The target is a DUF35 domain-containing protein from Streptomyces, or possibly one domain of it.

Target sequence: MSRTRKPVIAGWFSGDGDDFRLLGTRCSACASVFFPREDTHCRNPGCPGGDLEEVPLSRRGRIWSYTDSQYRPPSPYVTNPELPWEPYALIAVELETERLVVLGQAVPGVTVRDLAVGMEVEVVPGVLHEDAEAVRTTWQWRPTRGR

Starting binder: SREAVLEALKEALREQLPYVFGFPYADMEDEEFRRAFEAPVEHTAEVMLSRAEREGRFSLERAFNLRR

Modelled complex:
Amino acid sequence: MSRTRKPVIAGWFSGDGDDFRLLGTRCSACASVFFPREDTHCRNPGCPGGDLEEVPLSRRGRIWSYTDSQYRPPSPYVTNPELPWEPYALIAVELETERLVVLGQAVPGVTVRDLAVGMEVEVVPGVLHEDAEAVRTTWQWRPTRGR
Amino acid sequence: SREAVLEALKEALREQLPYVFGFPYADMEDEEFRRAFEAPVEHTAEVMLSRAEREGRFSLERAFNLRR
């Protein structure tokens, strides 16, 4: 059997290609939107509470801030300790419509030298890591035009 | 305020970093796990906030959907 593709966490994103989306939660009473998804209560302190529904989030956003991570992920998880570890670009993205901040890595090949606050990015599926048994998928951010 | 935005950013980092790094640890009450992430969270939040302030292009309240 080919290696199985599994999301790093179920329910936080879905789809492929141009249909790939992060999934958030909207409160029917105050219209606040949350990511990660909220399954129990509206987190808006001034809200009396409403129904929580799953909603796809904006595919595009703008870089709110970024940094290169100098911290190796904790062992023993995620990475093969026998391979060299490399710093990655960690990005905080303000979503176009919802205006909330979502974190993530830049797609492979994009470094902090390629990034700027205010740059437009879009969310795409990515590979977090793979081994002989499985491919773990996640979300990543890709600059749309290099602006 | 700057302090409110910093705390919101730290909370976003705590909530999302395990899945950005791809490990399934979800129990944020584990003291050893929290210690391992606290310094990276604090450092990353400060670096990110300082960069956002230097670039000068956003409303702090809007970026974190802080409601009044």
């Amino acid at each position: 059997m080919s290696r199985t593709r599994k999301p790093v966490i179920a329910g936080w994103f879905s789809g492929d290609g141009d249909d790939f989306r992060l999934l958030g939660t909207r409160c029917s009473a105050c219209a606040s939107v949350f990511f990660p998804r909220e399954d129990t209560h509206c987190r808006n302190p001034g809200c009396p509470g409403g129904d929580l529904e799953e909603v796809p989030l904006s595919r595009r956003g703008r870089i709110w801030s970024y940094t290169d991570s100098q911290y190796r992920p904790p062992s023993p998880y995620v990475t093969n300790p026998e391979l060299p570890w490399e710093p990655y670009a960690l990005i905080a993205v303000e979503l176009e419509t919802e205006r909330l901040v979502v974190l993530g890595q830049a797609v492979p090949g994009v470094t902090v030298r390629d990034l700027a606050v205010g740059m437009e990015v879009e969310v795409v599926p990515g590979v977090l890591h793979e081994d002989a048994e499985a491919v773990r998928t996640t979300w990543q951010w890709r600059p749309t035009r290099g602006r | 305020s700057r302090e409110a935005v910093l705390e919101a950013l730290k909370e976003a980092l705590r909530e999302q970093l395990p899945y950005v790094f791809g490990f399934p640890y979800a129990d944020m009450e584990d003291e050893e796990f929290r210690r391992a992430f606290e310094a990276p969270v604090e450092h990353t939040a400060e670096v990110m906030l300082s960069r956002a302030e230097r670039e000068g292009r956003f409303s702090l309240e809007r970026a974190f959907n802080l409601r009044r």

All structures and binding outcomes here are computed predictions, and none has been measured in an experiment.

## Candidate 1

We swap the binder's Tyr19 to Met and Ala63 to Gln. Tyr19, in the first helix, rests against target Val8, Ile9, Trp12 and Trp139, while Ala63, in the tail, only brushes the target. Predicted binding is unaffected, so the starting design remains the parent sequence.

Met19 keeps all but Val8, suggesting that this greasy patch doesn't require a ring. Gln63 hydrogen-bonds to target Glu94 and, backbone to backbone, to Val101, with no net benefit.

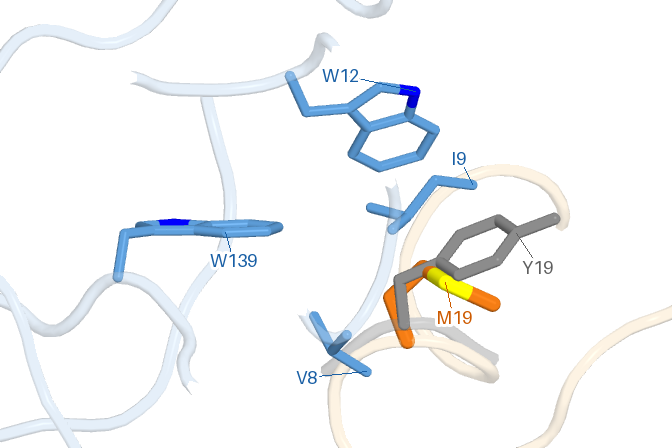
Tyr19 to Met beside target Val8, Ile9, Trp12 and Trp139, with the old side chain gray, the new one orange and the target blue. Only one of the repeated predictions is pictured each time, with dashes for its possible hydrogen bonds; the text counts only contacts that most of the models share.

## Candidate 2

Next come Tyr19 to Phe and Phe21 to Trp. Also in the first helix, Phe21 lies against target Pro73 and Tyr88. Modelled with the target, this candidate seems no different as a binder, and the parent sequence stays.

Trp21 reaches further, to target Tyr71 and Pro74, while Phe19 loses Trp139. The changes may offset each other, or neither may matter much.

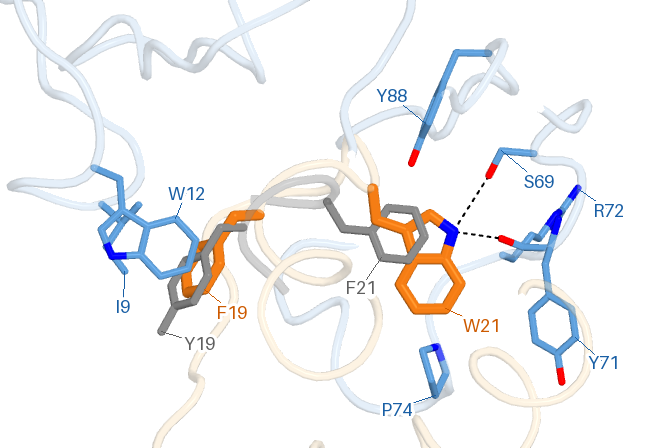
Phe21 to Trp and Tyr19 to Phe, with target Ile9, Trp12, Tyr71, Pro74 and Tyr88.

## Candidate 3

This candidate swaps Leu17, which touches target Leu90, to Met, and Tyr19 to Leu. With both in place, it matches the parent sequence in predicted binding, and neither is kept.

Leu19 retains the tyrosine's partners. Met17 lets go of Leu90, but the binder's Val20 picks it up, perhaps compensating.

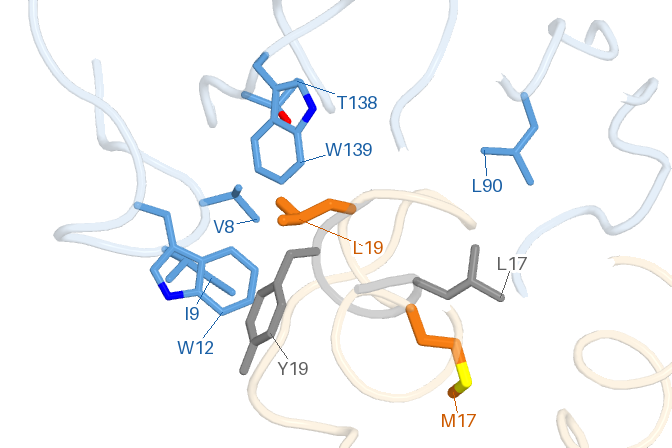
Tyr19 to Leu and Leu17 to Met, with target Val8, Ile9, Trp12, Leu90 and Trp139.

## Candidate 4

The swaps are Leu13 to Phe, Phe21 to Pro and Leu60 to Ile. The old residues touch target Leu103, the Pro73/Tyr88 pair and Trp64, respectively. Should these be adopted, the target is expected to be held more weakly, so we drop them.

Phe13 and Ile60 keep their partners, but Pro21 moves to target Gln105, Leu128 and Thr138, and the binder's Val20 loses its backbone hydrogen bond to Gln105. Proline, which strains helices, is the likeliest culprit.

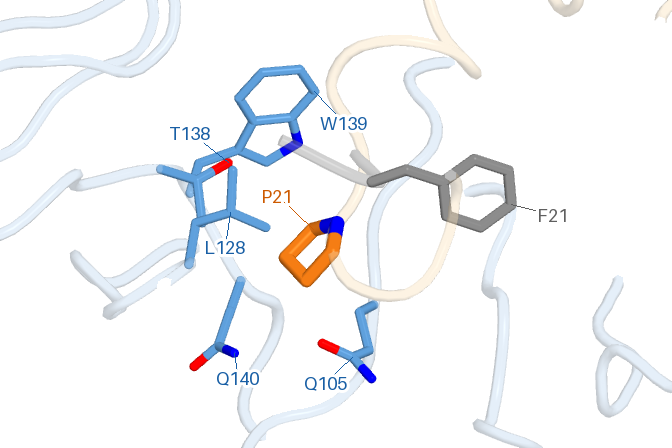
Phe21 to Pro near target Gln105, Leu128 and Thr138, with the old binder laid onto the new pose.

## Candidate 5

We swap Arg51 to Glu, Phe58 to Leu and Ala63 to Val. Arg51, in the second helix, hydrogen-bonds to target Tyr66 and leans on Val117, while Phe58 touches target Trp64. Edited this way, the binder is predicted to bind less strongly, and the parent sequence stands.

Glu51 loses Tyr66 and Leu58 loses Trp64. Val63 settles against target Glu94 and Val101, apparently not enough to make up for the lost aromatic contacts.

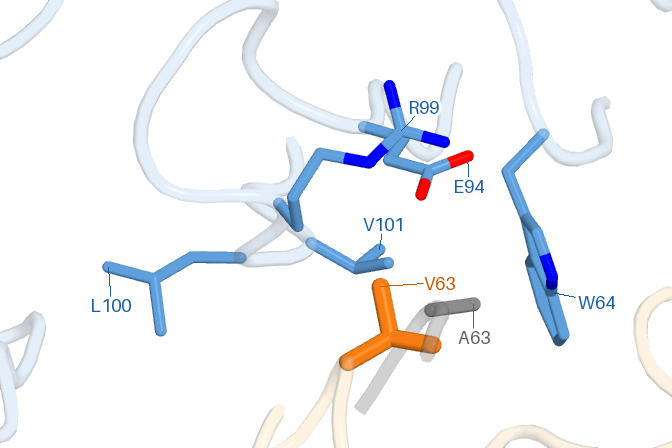
Ala63 to Val among target Trp64, Glu94, Arg99 and Val101.

## Candidate 6

Ala39, clear of the target in the second helix, becomes Asp, and Arg62, lying against target Arg99, becomes Glu. I read the prediction as a non-event for binding, and neither swap goes forward.

Asp39 stays out of contact, and Glu62 forms a salt bridge with Arg99. The charges now match up, but water may screen such a pairing.

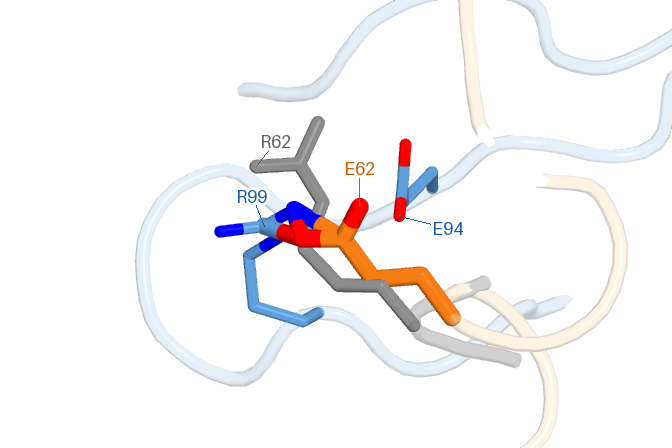
Arg62 to Glu, with target Glu94 and Arg99.

## Candidate 7

Here we examine Phe21 to Leu and Pro40 to Glu. Phe21 touches target Pro73 and Tyr88, and Pro40, in the second helix, touches Tyr71. Predicted binding is enhanced, and this becomes the parent sequence.

Leu21 keeps Tyr88. Glu40 keeps Tyr71 and adds a hydrogen bond to target Ser69, while the binder's Asp27 gains one to Tyr77. Replacing proline may also steady the helix, though neither swap is tested alone.

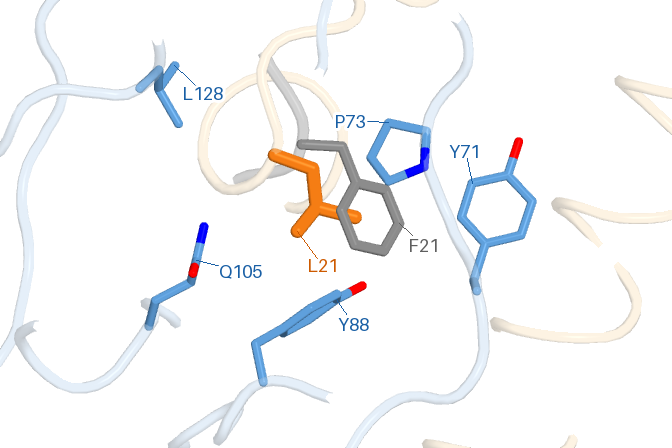
Phe21 to Leu, with target Tyr71, Pro73, Tyr88 and Gln105.

## Candidate 8

The swaps are Tyr25 to Asp, Val47 to Lys and Ala63 to Pro. Tyr25, between the helices, has no lasting target contact. Val47, in the second helix, touches target Thr67, and Ala63 now shares a backbone hydrogen bond with target Val101. The modelled candidate seems a stronger binder, and all three swaps join the parent sequence.

Lys47 keeps its contact with Thr67 and hydrogen-bonds to both that residue and the target's Asp68 backbone. A long chain with a polar tip plausibly suits this strand. Asp25 only grazes target Tyr77 and Pro63 loses its contact, but either could help by shaping a loop.

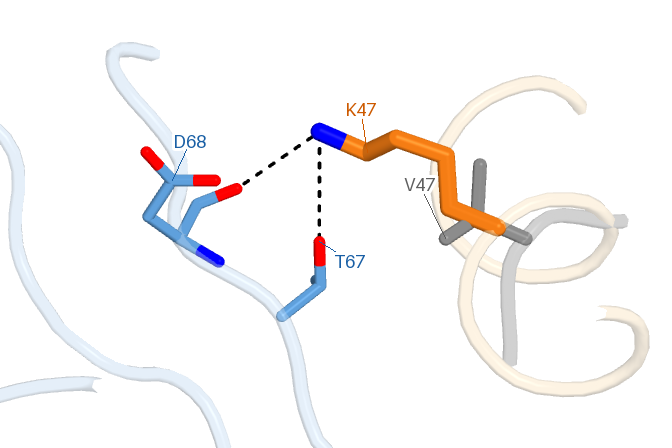
Val47 to Lys beside target Thr67 and Asp68.

## Candidate 9

We swap Met28 to Trp and Arg68 to Gln, at loop positions with no lasting hold on the target. The result ties with the parent sequence in predicted binding and is set aside.

Trp28 finds no partner. Gln68 reaches target Ser32 and the Val33 backbone, but contacts with target Tyr71 and Tyr77 slip elsewhere, possibly cancelling any gain.

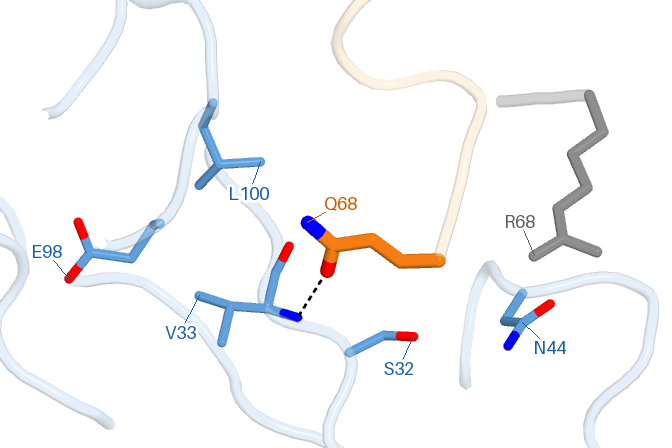
Arg68 to Gln near target Ser32 and Val33, with the old binder laid onto the new pose.

## Candidate 10

This candidate swaps Glu3 to Arg, Phe23 to Ile and Glu55 to His. Glu3 is off the interface, Phe23 in the middle loop meets target Tyr71, Pro73 and Tyr77, and Glu55 hydrogen-bonds to the target's Val117 backbone. Were we to adopt them, the predicted hold would be equally tight, so the parent sequence stays.

Arg3 touches nothing, Ile23 only skims Tyr71, and His55 keeps Val117 without the hydrogen bond. A new salt bridge from binder Lys47 to target Asp68 might compensate.

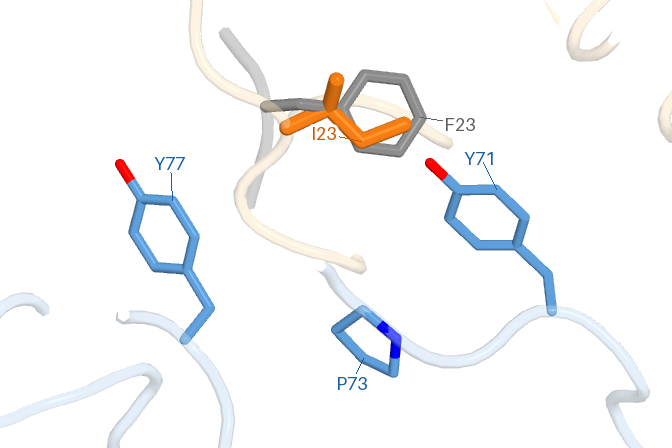
Phe23 to Ile, with target Tyr71, Pro73 and Tyr77.

## Candidate 11

In the second helix, Ala36 becomes Glu and Leu49 becomes Ile. Ala36 grazes target Tyr71, and Leu49 sits against target Trp64. So edited, the binder is expected to bind just as strongly, and neither swap is kept.

Glu36 merely brushes target Pro74, and Ile49 eases off Trp64, perhaps tolerated because other binder residues surround that ring.

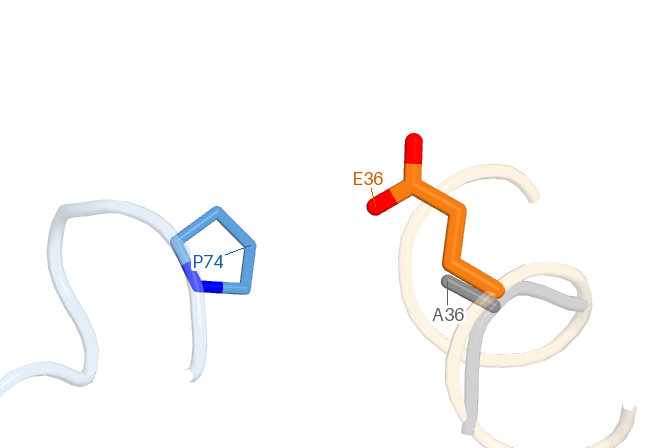
Ala36 to Glu near target Pro74.

## Candidate 12

We swap Gln16 to Met, Ala52 to Val and Arg67 to Ile. Gln16, in the first helix, fits against target Phe35, Pro36 and Leu103 and hydrogen-bonds to the Leu103 backbone. Ala52 touches target Trp64, and Arg67 grazes Arg43. As I see it, this is a loss for predicted binding, and we discard it.

Val52 keeps Trp64 and Ile67 stays marginal. Met16 keeps the glutamine's neighbors and adds target Trp139, but lacks the hydrogen bond. The binder's Tyr19 also loses Trp139 and a backbone bond to target Thr138. Glutamine's amide may be what positions this helix.

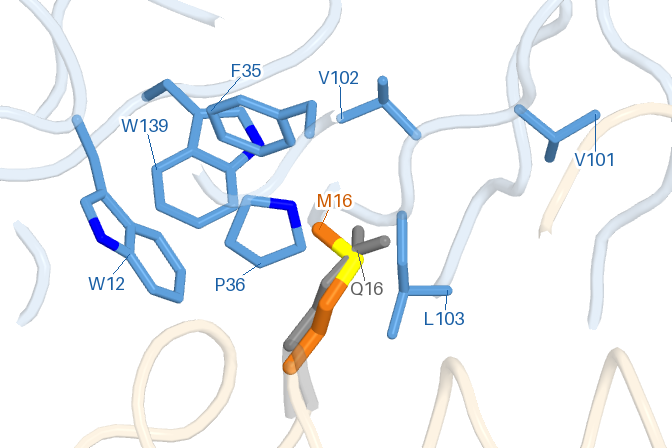
Gln16 to Met among target Phe35, Pro36, Leu103 and Trp139.

## Candidate 13

Now we examine Phe58 to Leu with Arg68 to Gln. Phe58 touches target Trp64 and Val117, and Arg68 is free. Computed binding is unchanged, as is the parent sequence.

Gln68 finds no partner this time. Leu58 gives up Val117 but retains Trp64, unlike in candidate 5, hinting that leucine suffices if it stays on the ring.

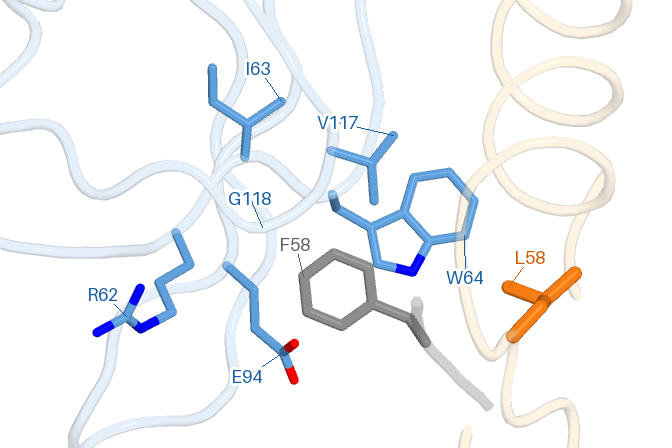
Phe58 to Leu, with target Trp64 and Val117.

## Candidate 14

The swaps are Phe23 to Arg, Phe37 to Leu and Arg57 to Met. Both phenylalanines touch target Tyr71, and Arg57 touches target Val117. In the modelled complex this seems a weaker binder, so it goes no further.

Arg23 shifts to target Tyr77 and Val78, Leu37 and Met57 lose contact, and the binder's Tyr19 again releases Thr138 and Trp139. Since Phe23 is replaceable in candidate 10, removing both rings from Tyr71 may be the trouble.

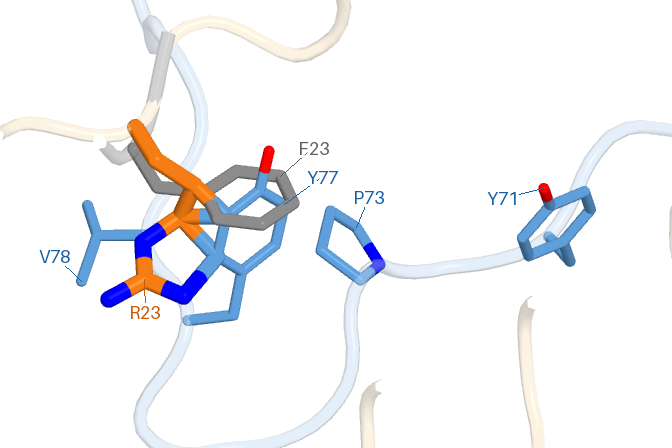
Phe23 to Arg, with target Tyr71, Pro73, Tyr77 and Val78.

## Candidate 15

We swap Ala36, at the edge of target Tyr71, to Ile, and Phe58, against target Trp64 and Val117, to Met. The candidate is predicted to perform on a par with the parent sequence, which we keep.

Ile36 remains peripheral. Met58 holds only Trp64, again suggesting that a nonaromatic hydrophobe can serve here.

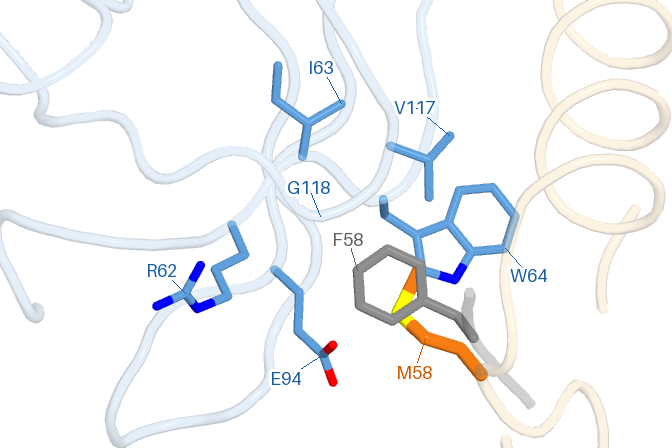
Phe58 to Met, with target Trp64 and Val117.

## Candidate 16

Glu55, bonded to the target's Val117 backbone, becomes Gln. Phe64, a tail residue against target Trp64 and Val101, becomes Leu. If adopted, these swaps should hold the target equally tightly by prediction, and we pass on them.

Gln55 preserves the hydrogen bond. Leu64 loses both partners, so this part of the tail probably contributes little.

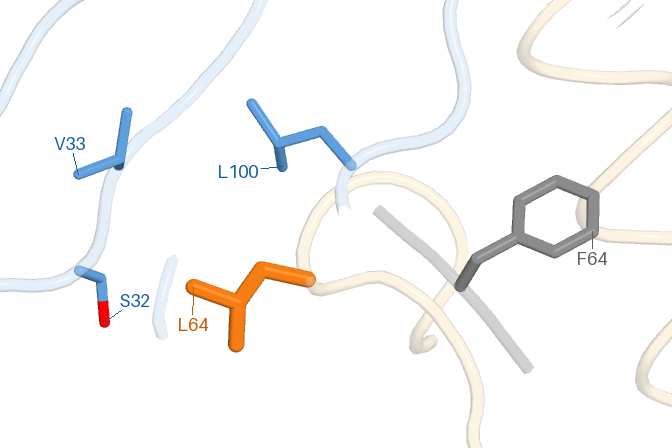
Phe64 to Leu near target Ser32, Val33 and Leu100, with the old binder laid onto the new pose.

## Candidate 17

This candidate combines Phe23 to Ile, Arg51 to Leu and Leu66 to Ile. Phe23 meets target Tyr71, Pro73 and Tyr77, Arg51 hydrogen-bonds to Tyr66, and Leu66 grazes Phe34 and Arg43. With these edits, predicted binding is just as strong, and the parent sequence stays.

Ile23 loses contact, while Ile66 settles onto target Phe34, Arg43 and Asn44. Leu51 still touches target Tyr66 and Val117, so nonpolar contact there may matter more than hydrogen bonds.

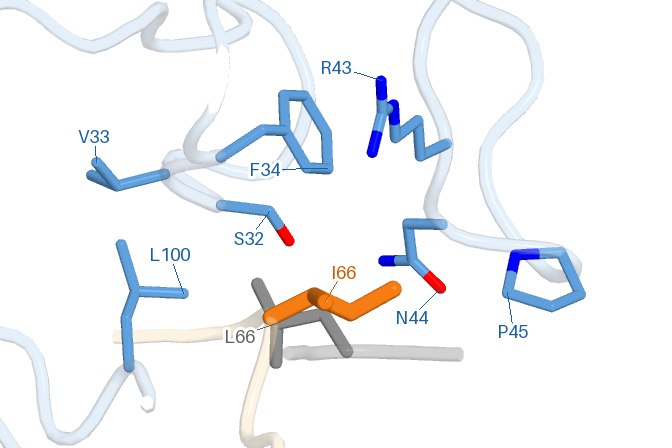
Leu66 to Ile beside target Phe34, Arg43 and Asn44.

## Candidate 18

We swap Val5 to Ile, Gln16 to Lys and Arg51 to Phe. Val5 touches target Trp64, Gln16 bonds to the Leu103 backbone, and Arg51 spans Tyr66 and Val117. I read this prediction as a large loss for binding, and none is kept.

Ile5 keeps Trp64, but Lys16 retains only target Phe35, and Phe51 only Tyr66. The binder's Glu15 loses its salt bridge to target Arg43, and Val20 leaves Leu103. A charge in Gln16's largely nonpolar site is a plausible cause, though the swap isn't isolated.

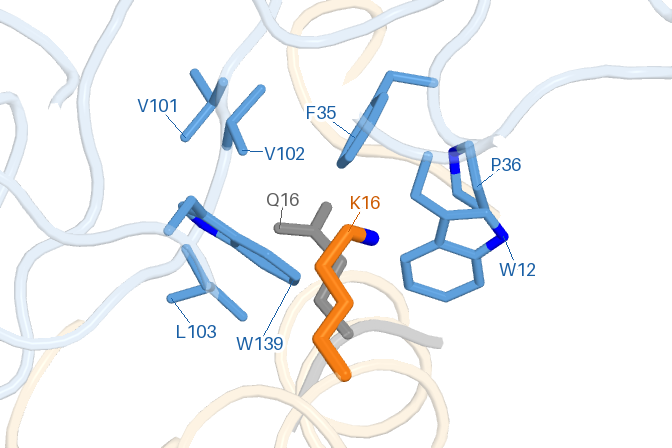
Gln16 to Lys among target Phe35, Pro36, Leu103 and Trp139.

## The resulting design

Candidate 8 is the overall best, predicted to bind far better than the start. It carries Phe21 to Leu, Tyr25 to Asp, Pro40 to Glu, Val47 to Lys and Ala63 to Pro.

Final sequence: SREAVLEALKEALREQLPYVLGFPDADMEDEEFRRAFEAEVEHTAEKMLSRAEREGRFSLERPFNLRR

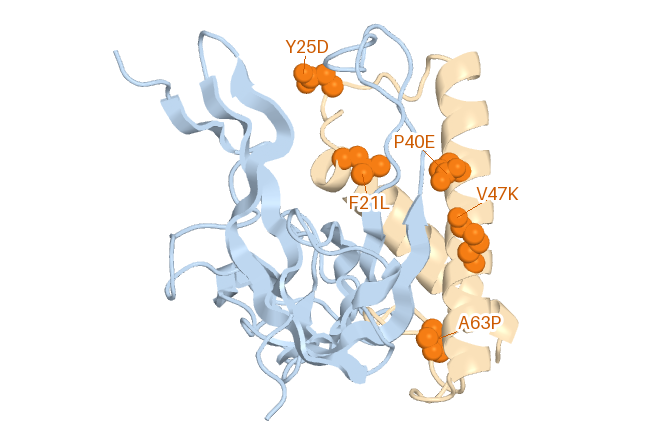
The whole final complex, with the target pale blue, the binder pale orange and side chains that differ from the start as orange spheres.

## What this target wants

The predictions favor nonpolar cover for the target's strands. Binder Val5, Leu9, Leu49, Ala52 and Phe58 surround target Trp64, while Leu13, Leu17, Val20 and Met48 cover Leu90 and Leu103. Positions 19 and 58 accept several sizeable hydrophobes, and position 51 accepts arginine or leucine, both reaching target Tyr66 and Val117.

They also favor well-placed polar groups: Gln16 at the target's Leu103 backbone, Glu40 at Ser69, and Lys47 at Thr67 and Asp68. Leu21 arrives alongside Glu40, and Asp25 and Pro63 alongside Lys47, so credit is shared. Extra tail contacts bring no predicted gain.

The changes to avoid, each seen only with other swaps, are replacing Gln16, putting proline at 21 or glutamate or phenylalanine at 51, and removing Phe23 and Phe37 together from target Tyr71.